Q: The target is a DUF317 domain-containing protein from Micromonosporaceae: MGSDAPVTPTPRVAAYVQALLARYPDLTTEAGEDSPWSAGPLINEARGPLVYFPMVWSRCEETSEWAAHLAKEHGLNCYDPQWNQLRTPFRESWRFKLTSARGRPFQDPDADLIRRVLVRLSPDNCYAVLTRADDWYVRVGYGEQAGARAGWYALERRDGVLDQHFRTELTDVEEVVRAFVGFMEGAPPSPLRHRGGGLRA

The starting binder is a nanobody, numbered sequentially along its chain: EVQLVESGGGLVQAGESLRLSCAASGSFFMFDVMGWYRQPPGKQREGVAAIINLDKIKYAESVKGRFAISKANAKNTVYLQMNSLRPEDTAVYYCKVEKYKKSYWGQGTQVTVSS

Co-folded model of the target and the binder:
């Protein structure tokens, strides 16, 4: 029951909603039948400084990236509840990029986001990669589809100075999180075991 | 031990589109490079498009804006969407993957673009 009563959207939010509708017509119109929205009229989802616009699943990724970019142009923050994270537009300048099999990419993630991505690994979302801008990386595969034992993580790292690849298998996702965070922060990762040999810290 | 099978080639008219597929056998999809190469008649094999480290995409200058590389992670498959085809795109197209400095090549699929 809380605060469902209408609150007039701010002029900035109202302008943003109009810009969204200029690209994808409202569900209340004939043209809106093909729009990505799942609720309409879209302006009714705007309250004060906030707008929530649910979308059909099949259109969500492409539309959400565009909508976040448009929000930045209107001086608005975009919150991504799936990842519990403020969404920022992609920049040309970044130090780290985090990608996964099924998720969208993130630039310069914090430790919390890294953990949230890694705990979602599954047979259907079987890898994640944290790449430094100079193509050094740490990456992880989950399960047999990624060449590990079922329920295991195959952790890999590229040492670009020596152009060597290191691989070990782990059962604890928190060890994978520490390796990713350590790589990003420049600290040595936890000791990795190479297949056919080991590494020591 | 990794086998690659290309499909989707054929004969088309200039300006038309084709989509190539490359299915990889094996239990490990974490390749370092996944890409497409082509060999035009009487010429050396040349790179067309690649996905590097499951993320970075590179294209040959001659195909930028017309071709798009993509992958289907759950199917161990890489695709090449070829739009606005020209006669000079005529070639045998090969899929290539790399893991730990070892390369695996497909058998090739012929693409012929008539004017």
């Amino acid at each position: 029951m809380g605060s469902d009563a209408p609150v007039t959207p701010t002029p900035r939010v109202a302008a943003y909603v109009q810009a969204l509708l200029a690209r994808y017509p409202d569900l209340t119109t004939e043209a809106g039948e093909d729009s990505p929205w799942s609720a309409g009229p879209l302006i009714n989802e705007a309250r004060g400084p906030l707008v929530y616009f649910p979308m059909v699943w099949s259109r969500c990724e492409e539309t959400s990236e565009w909508a976040a970019h448009l929000a930045k142009e209107h001086g608005l923050n975009c919150y991504d509840p799936q990842w519990n994270q403020l969404r920022t537009p992609f920049r040309e300048s970044w130090r780290f990029k985090l990608t996964s099999a099924r998720g969208r990419p993130f630039q310069d993630p914090d430790a919390d986001l890294i953990r949230r991505v890694l705990v979602r690994l599954s047979p259907d979302n079987c890898y994640a990669v944290l790449t430094r801008a100079d193509d050094w990386y740490v990456r992880v595969g989950y399960g047999e589809q990624a060449g590990a034992r079922a329920g295991w993580y195959a952790l890999e790292r590229r040492d670009g100075v020596l152009d060597q690849h290191f691989r070990t298998e782990l059962t604890d996702v928190e060890e994978v999180v520490r390796a990713f965070v350590g790589f990003m922060e420049g600290a040595p990762p936890s000791p990795l075991r190479h297949r056919g040999g080991g590494l020591r810290a | 031990e990794v086998q690659l099978v290309e499909s989707g080639g054929g004969l088309v008219q200039a300006g038309e589109s084709l989509r190539l597929s490359c299915a990889a056998s094996g239990s490990f999809f974490m390749f370092d490079v996944m890409g497409w190469y082509r060999q035009p008649p009487g010429k050396q094999r040349e790179g067309v498009a690649a996905i590097i480290n499951l993320d970075k995409i590179k294209y040959a200058e001659s195909v930028k804006g017309r071709f798009a590389i993509s992958k289907a992670n759950a199917k161990n498959t890489v695709y090449l969407q070829m739009n606005s085809l020209r006669p000079e795109d005529t070639a045998v197209y090969y899929c290539k993957v790399e893991k730990y400095k070892k390369s695996y090549w497909g058998q090739g699929t012929q693409v012929t673009v008539s004017s």

A: Every structure and binding outcome here comes from computation, not from measurement.

Q: The first step is D55Q/Y100D. The binder's Asp55, in CDR2, forms a salt bridge with target Lys97. Its Tyr100, in CDR3, hydrogen-bonds to target Glu156 and rests against His165. What happens?

A: Computed binding goes up, and this becomes the baseline. Gln55 lies against the target's strands, hydrogen-bonding to Thr99, Thr131 and the backbones of Lys97 and Val129, while Asp100 pairs with target Arg167. Binder Phe29 gains contacts, though binder Asn53 loses its bond to target Thr131. Glutamine's longer reach may help, but this step cannot separate the edits.

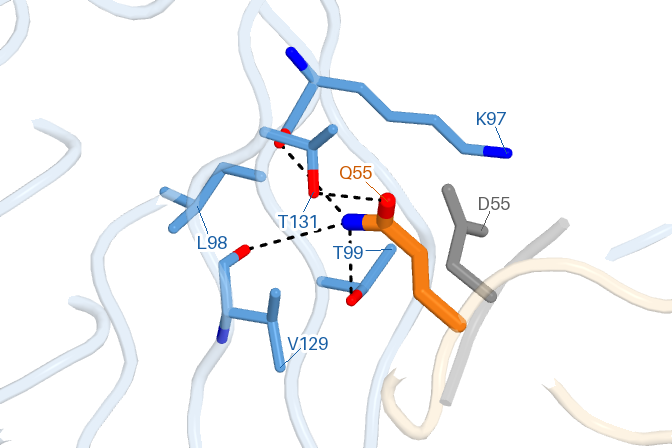
D55Q, with the old side chain gray, the new one orange, and target residues including Lys97, Thr99 and Thr131 blue. Dashes in these pictures mark polar contacts in a single prediction; the text follows the consensus of the predictions, so the two can differ.

Q: What about D32Q? In CDR1, Asp32 makes a salt bridge with target Arg139 but sits near the like-charged Glu156.

A: The design is far less likely to bind, by the model. Gln32 only grazes Arg139, the pose shifts, and binder Met30 loses its backbone bond to that arginine. The charge pair probably outweighs any repulsion from Glu156.

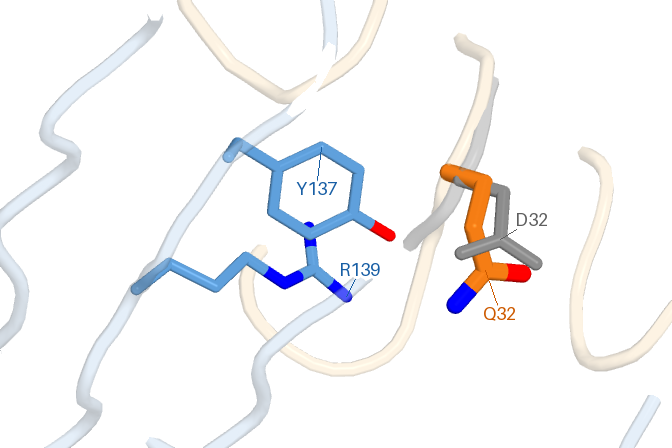
D32Q beside target Tyr137 and Arg139.

Q: Q55L replaces the glutamine bonded to target Thr99, Thr131 and the nearby backbone. How does leucine fare?

A: Computed binding falls sharply, and the model cannot place the binder reliably. Leucine is similar in size but its side chain makes no hydrogen bonds, which suggests that the amide matters here.

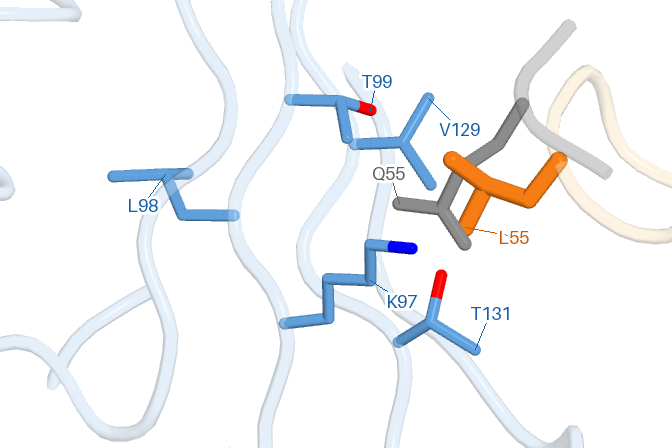
Q55L among target Lys97, Thr99, Val129 and Thr131.

Q: L54K/K56E alters two CDR2 residues. Leu54 lies against target Tyr127 and Val129, while Lys56 pairs with target Asp135, close to the positive Arg193. What is the result?

A: Binding becomes much less likely, by the model, with no dependable pose. A charge on a hydrophobic patch could be costly, as could an acid facing Asp135.

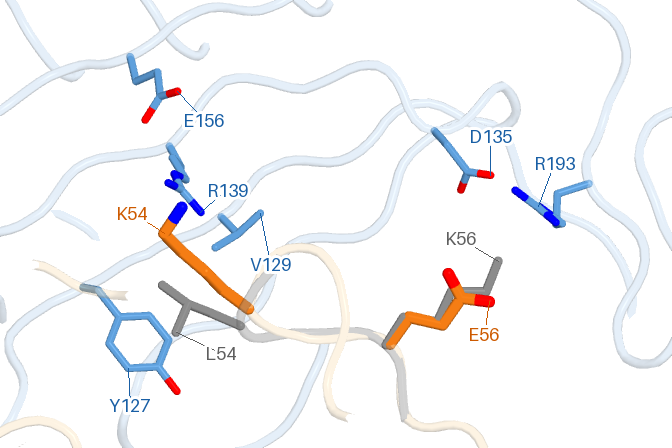
L54K/K56E laid onto the earlier pose, with target Tyr127, Val129, Asp135 and Arg193.

Q: And L54F/Q55G, which changes that same leucine along with the glutamine bonded to the target's threonines?

A: Computed binding goes down steeply, and no clear pose emerges. Phenylalanine may crowd the patch, while glycine gives up the amide and may loosen the loop. Their shares are unknown.

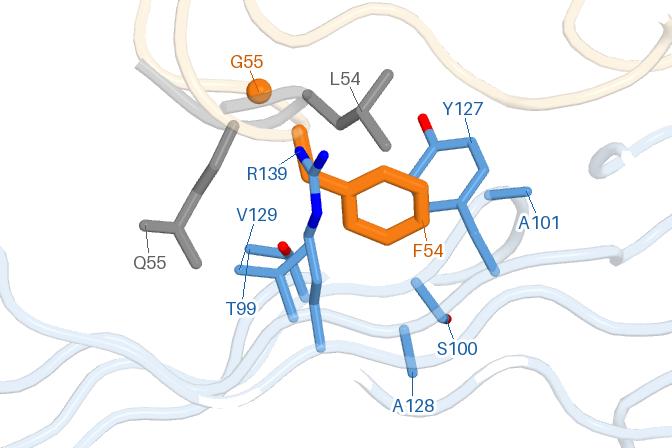
L54F/Q55G overlaid on the earlier pose, near target Thr99, Tyr127 and Val129.

Q: In CDR2, Asn53 touches target Tyr137 and hydrogen-bonds to Arg139. What does N53V do?

A: It leaves the design far less likely to bind, by the model, and its placement uncertain. Valine's branched, nonpolar side chain cannot keep the bond to Arg139, a plausible cause.

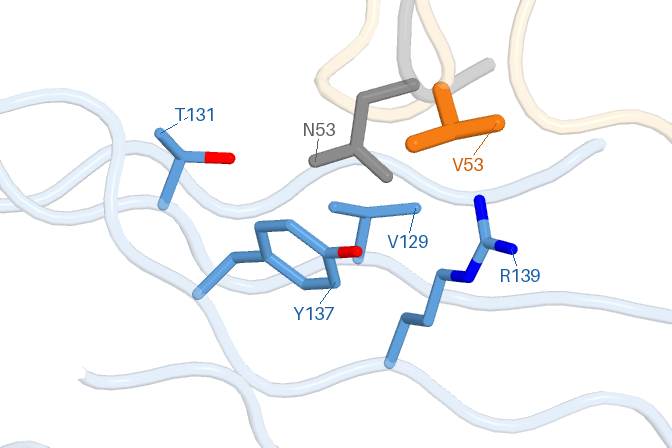
N53V laid onto the earlier pose, beside target Tyr137 and Arg139.

Q: K99I removes a CDR3 positive charge close to target Arg139 and Arg167. Does that matter?

A: Computed binding is about the same, so the baseline keeps Lys99. Ile99 finds no lasting contact, and binder Phe29 and Gln55 lose some of theirs. Any relief from repulsion may be small or offset by those losses.

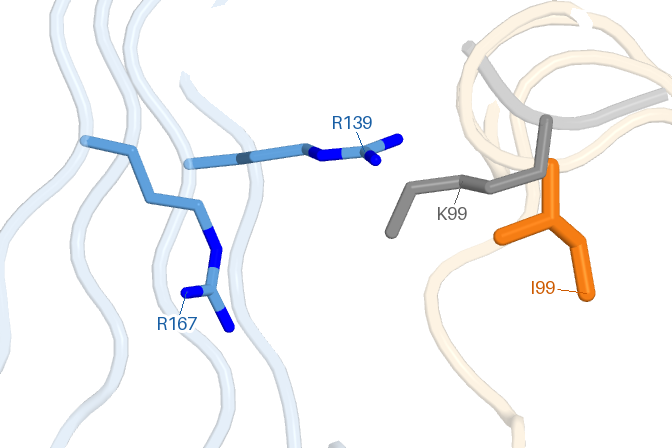
K99I with target Arg139 and Arg167.

Q: N53F puts a ring in place of the asparagine that meets target Tyr137 and Arg139. How does it do?

A: There is a large drop in computed binding, with no trustworthy pose. A ring might in principle stack with Tyr137, but it probably lacks room, and it sacrifices the hydrogen bond.

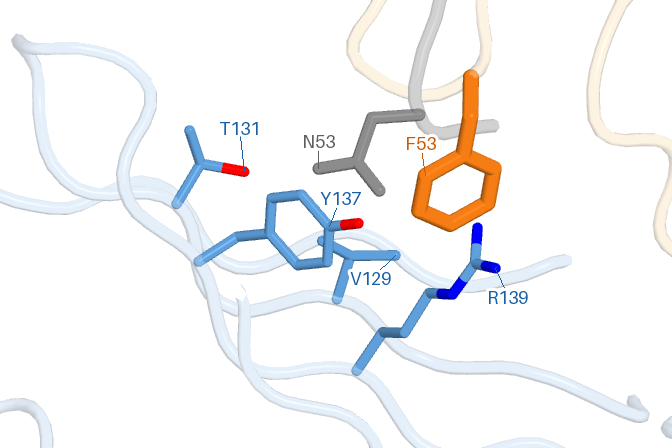
N53F near target Val129, Thr131, Tyr137 and Arg139.

Q: What about L54F/D100Y? The binder's Leu54 contacts target Tyr127 and Val129, and its Asp100 pairs with target Arg167.

A: By the model, this variant is much less likely to bind, and it has no settled position. Extra bulk at 54, the lost charge at 100, or both could be responsible.

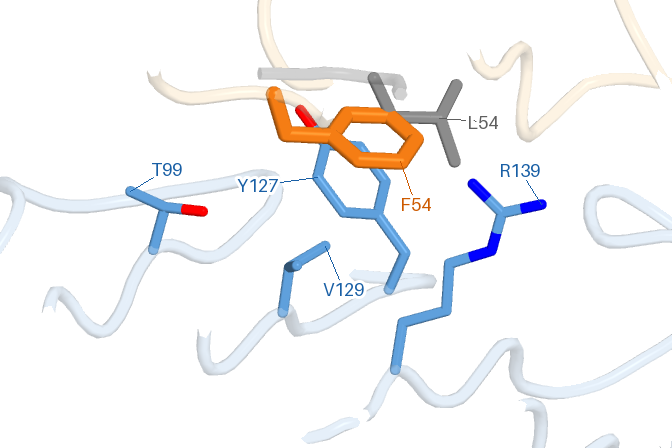
L54F with target Thr99, Tyr127, Val129 and Arg139.

Q: In CDR1, Phe31 hydrogen-bonds to target Arg139 through its backbone. What follows from F31Y?

A: Computed binding goes down. Tyr31 only brushes Arg139, and binder Phe29 loses contact with target Cys126 and Gln145. The added hydroxyl may change how the loop sits.

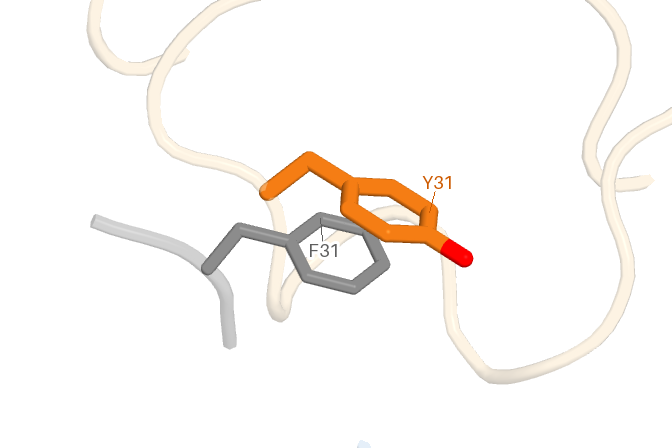
F31Y, with no target residue close enough to draw.

Q: And F31W, at that same position with its backbone bond to Arg139?

A: The design is more likely to bind, by the model, so Trp31 joins Gln55 and Asp100 in the baseline. It keeps the backbone bond and adds no contact, so the contacts do not explain the gain. Perhaps tryptophan supports the loop in a way tyrosine does not.

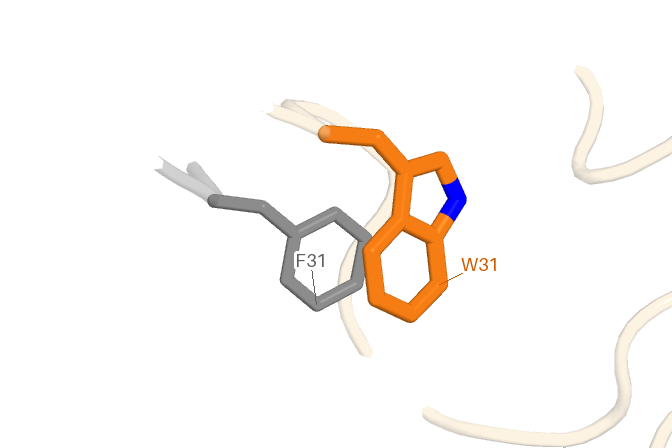
F31W, with no target residue near enough to be shown.

Q: D100Y now comes alone. In this baseline, binder Asp100 sits near the target's negative Glu156, without its earlier salt bridge. What does restoring tyrosine do?

A: It lowers computed binding. Tyr100 rests against target His165, binder Lys101 pairs with target Asp163, and binder Lys56 switches from target Asp135 to Asp134. These contacts offer no clear reason for the decline. It is milder than with L54F/D100Y, hinting that Phe54 did harm there, although the baselines differ.

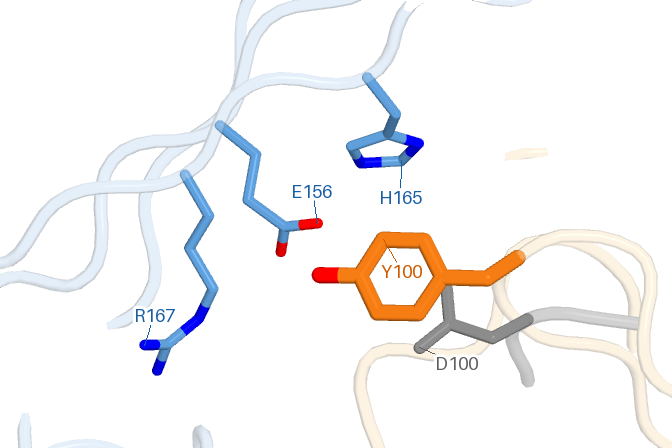
D100Y near target Glu156, His165 and Arg167.

Q: N53H offers a polar ring where the asparagine touches target Tyr137 and bonds to Arg139. What comes of it?

A: Computed binding drops a long way, and the pose is unresolved. Histidine can hydrogen-bond, yet it fares like valine and phenylalanine, so the site seems to need asparagine's size and geometry as well as polarity.

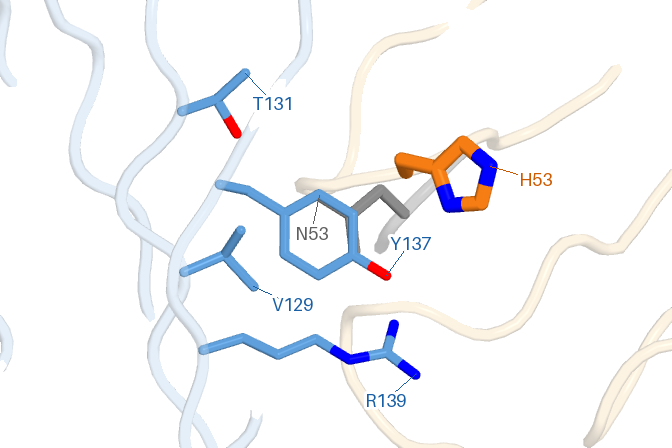
N53H superimposed on the earlier pose, with target Tyr137 and Arg139.

Q: In CDR1, Phe29 currently leans on target Gln145. How does F29Q turn out?

A: Computed binding rises, and the edit enters the baseline. Gln29 contacts target Cys126, and its backbone hydrogen-bonds to the backbone of Gln145. A flexible polar side chain may let the loop settle against that helix.

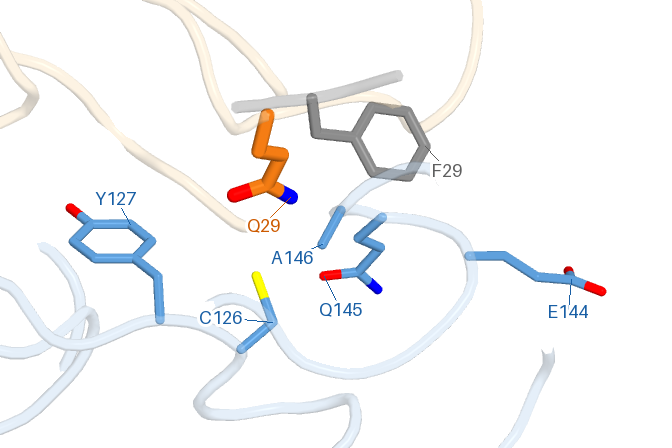
F29Q beside target Cys126, Gln145 and Ala146.

Q: F28G/L54N changes the binder's Phe28, which lies on target Ala146 and Gly147, and its Leu54, on target Tyr127 and Val129. What is the effect?

A: The model makes binding far less likely and finds no convincing arrangement. Both edits remove hydrophobic surface, one from CDR1 and one from CDR2, and either could account for the loss.

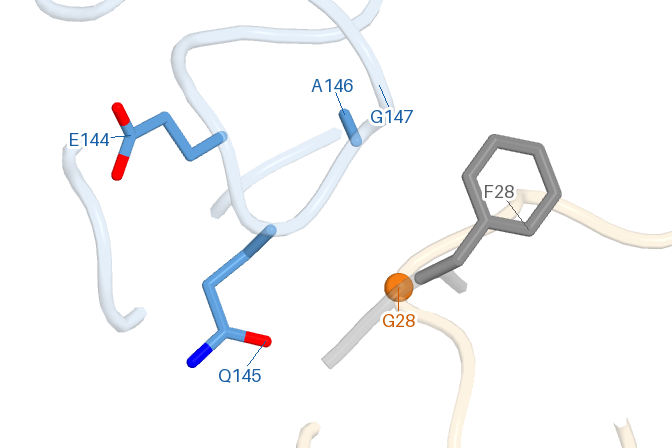
F28G near target Gln145, Ala146 and Gly147.

Q: And S27I/L54I? Ser27, in CDR1, hardly reaches target Glu144 and Gln145, while Leu54 still covers target Tyr127 and Val129.

A: Computed binding goes down heavily. Ile27 now contacts Glu144 and Gln145, and Ile54 touches target Arg139 as well as the leucine's partners. However, the pose shifts, and binder Gln55 loses its bond to the backbone of target Lys97 while gaining contact with Val129. The added contacts may come at the expense of overall fit, though neither edit is isolated.

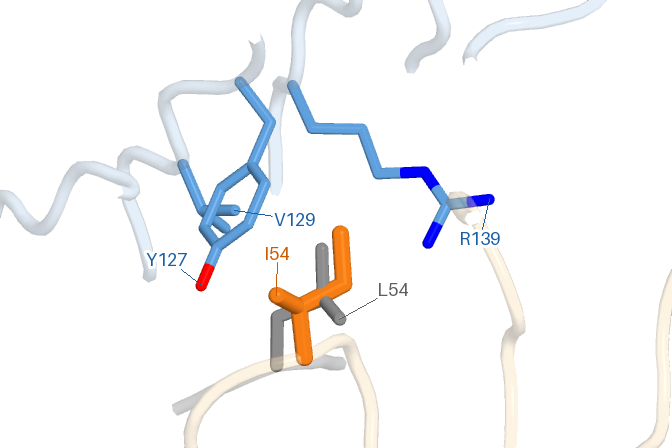
L54I with target Tyr127, Val129 and Arg139.

Q: Which design is best overall?

A: The one carrying F29Q/F31W/D55Q/Y100D, which has a confidently predicted interface and is far more likely to bind than the start, by the model: EVQLVESGGGLVQAGESLRLSCAASGSFQMWDVMGWYRQPPGKQREGVAAIINLQKIKYAESVKGRFAISKANAKNTVYLQMNSLRPEDTAVYYCKVEKDKKSYWGQGTQVTVSS

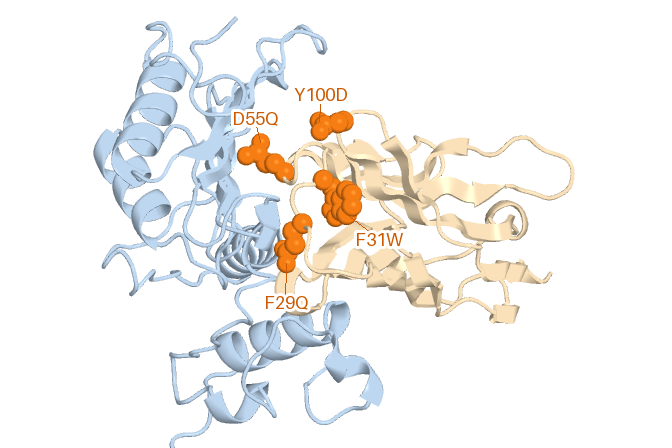
The final complex, with the target pale blue, the binder pale orange and the side chains that differ from the start as orange spheres.

Q: What does this target want from a binder?

A: The predictions favor a binder that surrounds target Arg139 with an acid at 32, a compact amide at 53 and backbone bonds from Met30 and Trp31. Along the target's strands, they favor binder Gln55 for hydrogen bonds to Lys97, Thr99 and Thr131, with binder Lys56 pairing with target Asp135.

Hydrophobic contact comes from the binder's Phe28, Met30 and Leu54, across target Tyr127, Val129 and Ala146, while framework Lys71 and Asn73 hydrogen-bond to Tyr127. The model also prefers glutamine at binder position 29 and, for less evident reasons, tryptophan at 31 and aspartate at 100. Position 99 tolerates isoleucine.

The predictions argue against neutralizing Asp32, putting branched or ring side chains at 53, making 55 nonpolar, or using tyrosine at 31 or 100. They also favor keeping Leu54, with the caveat that every replacement there comes alongside another edit.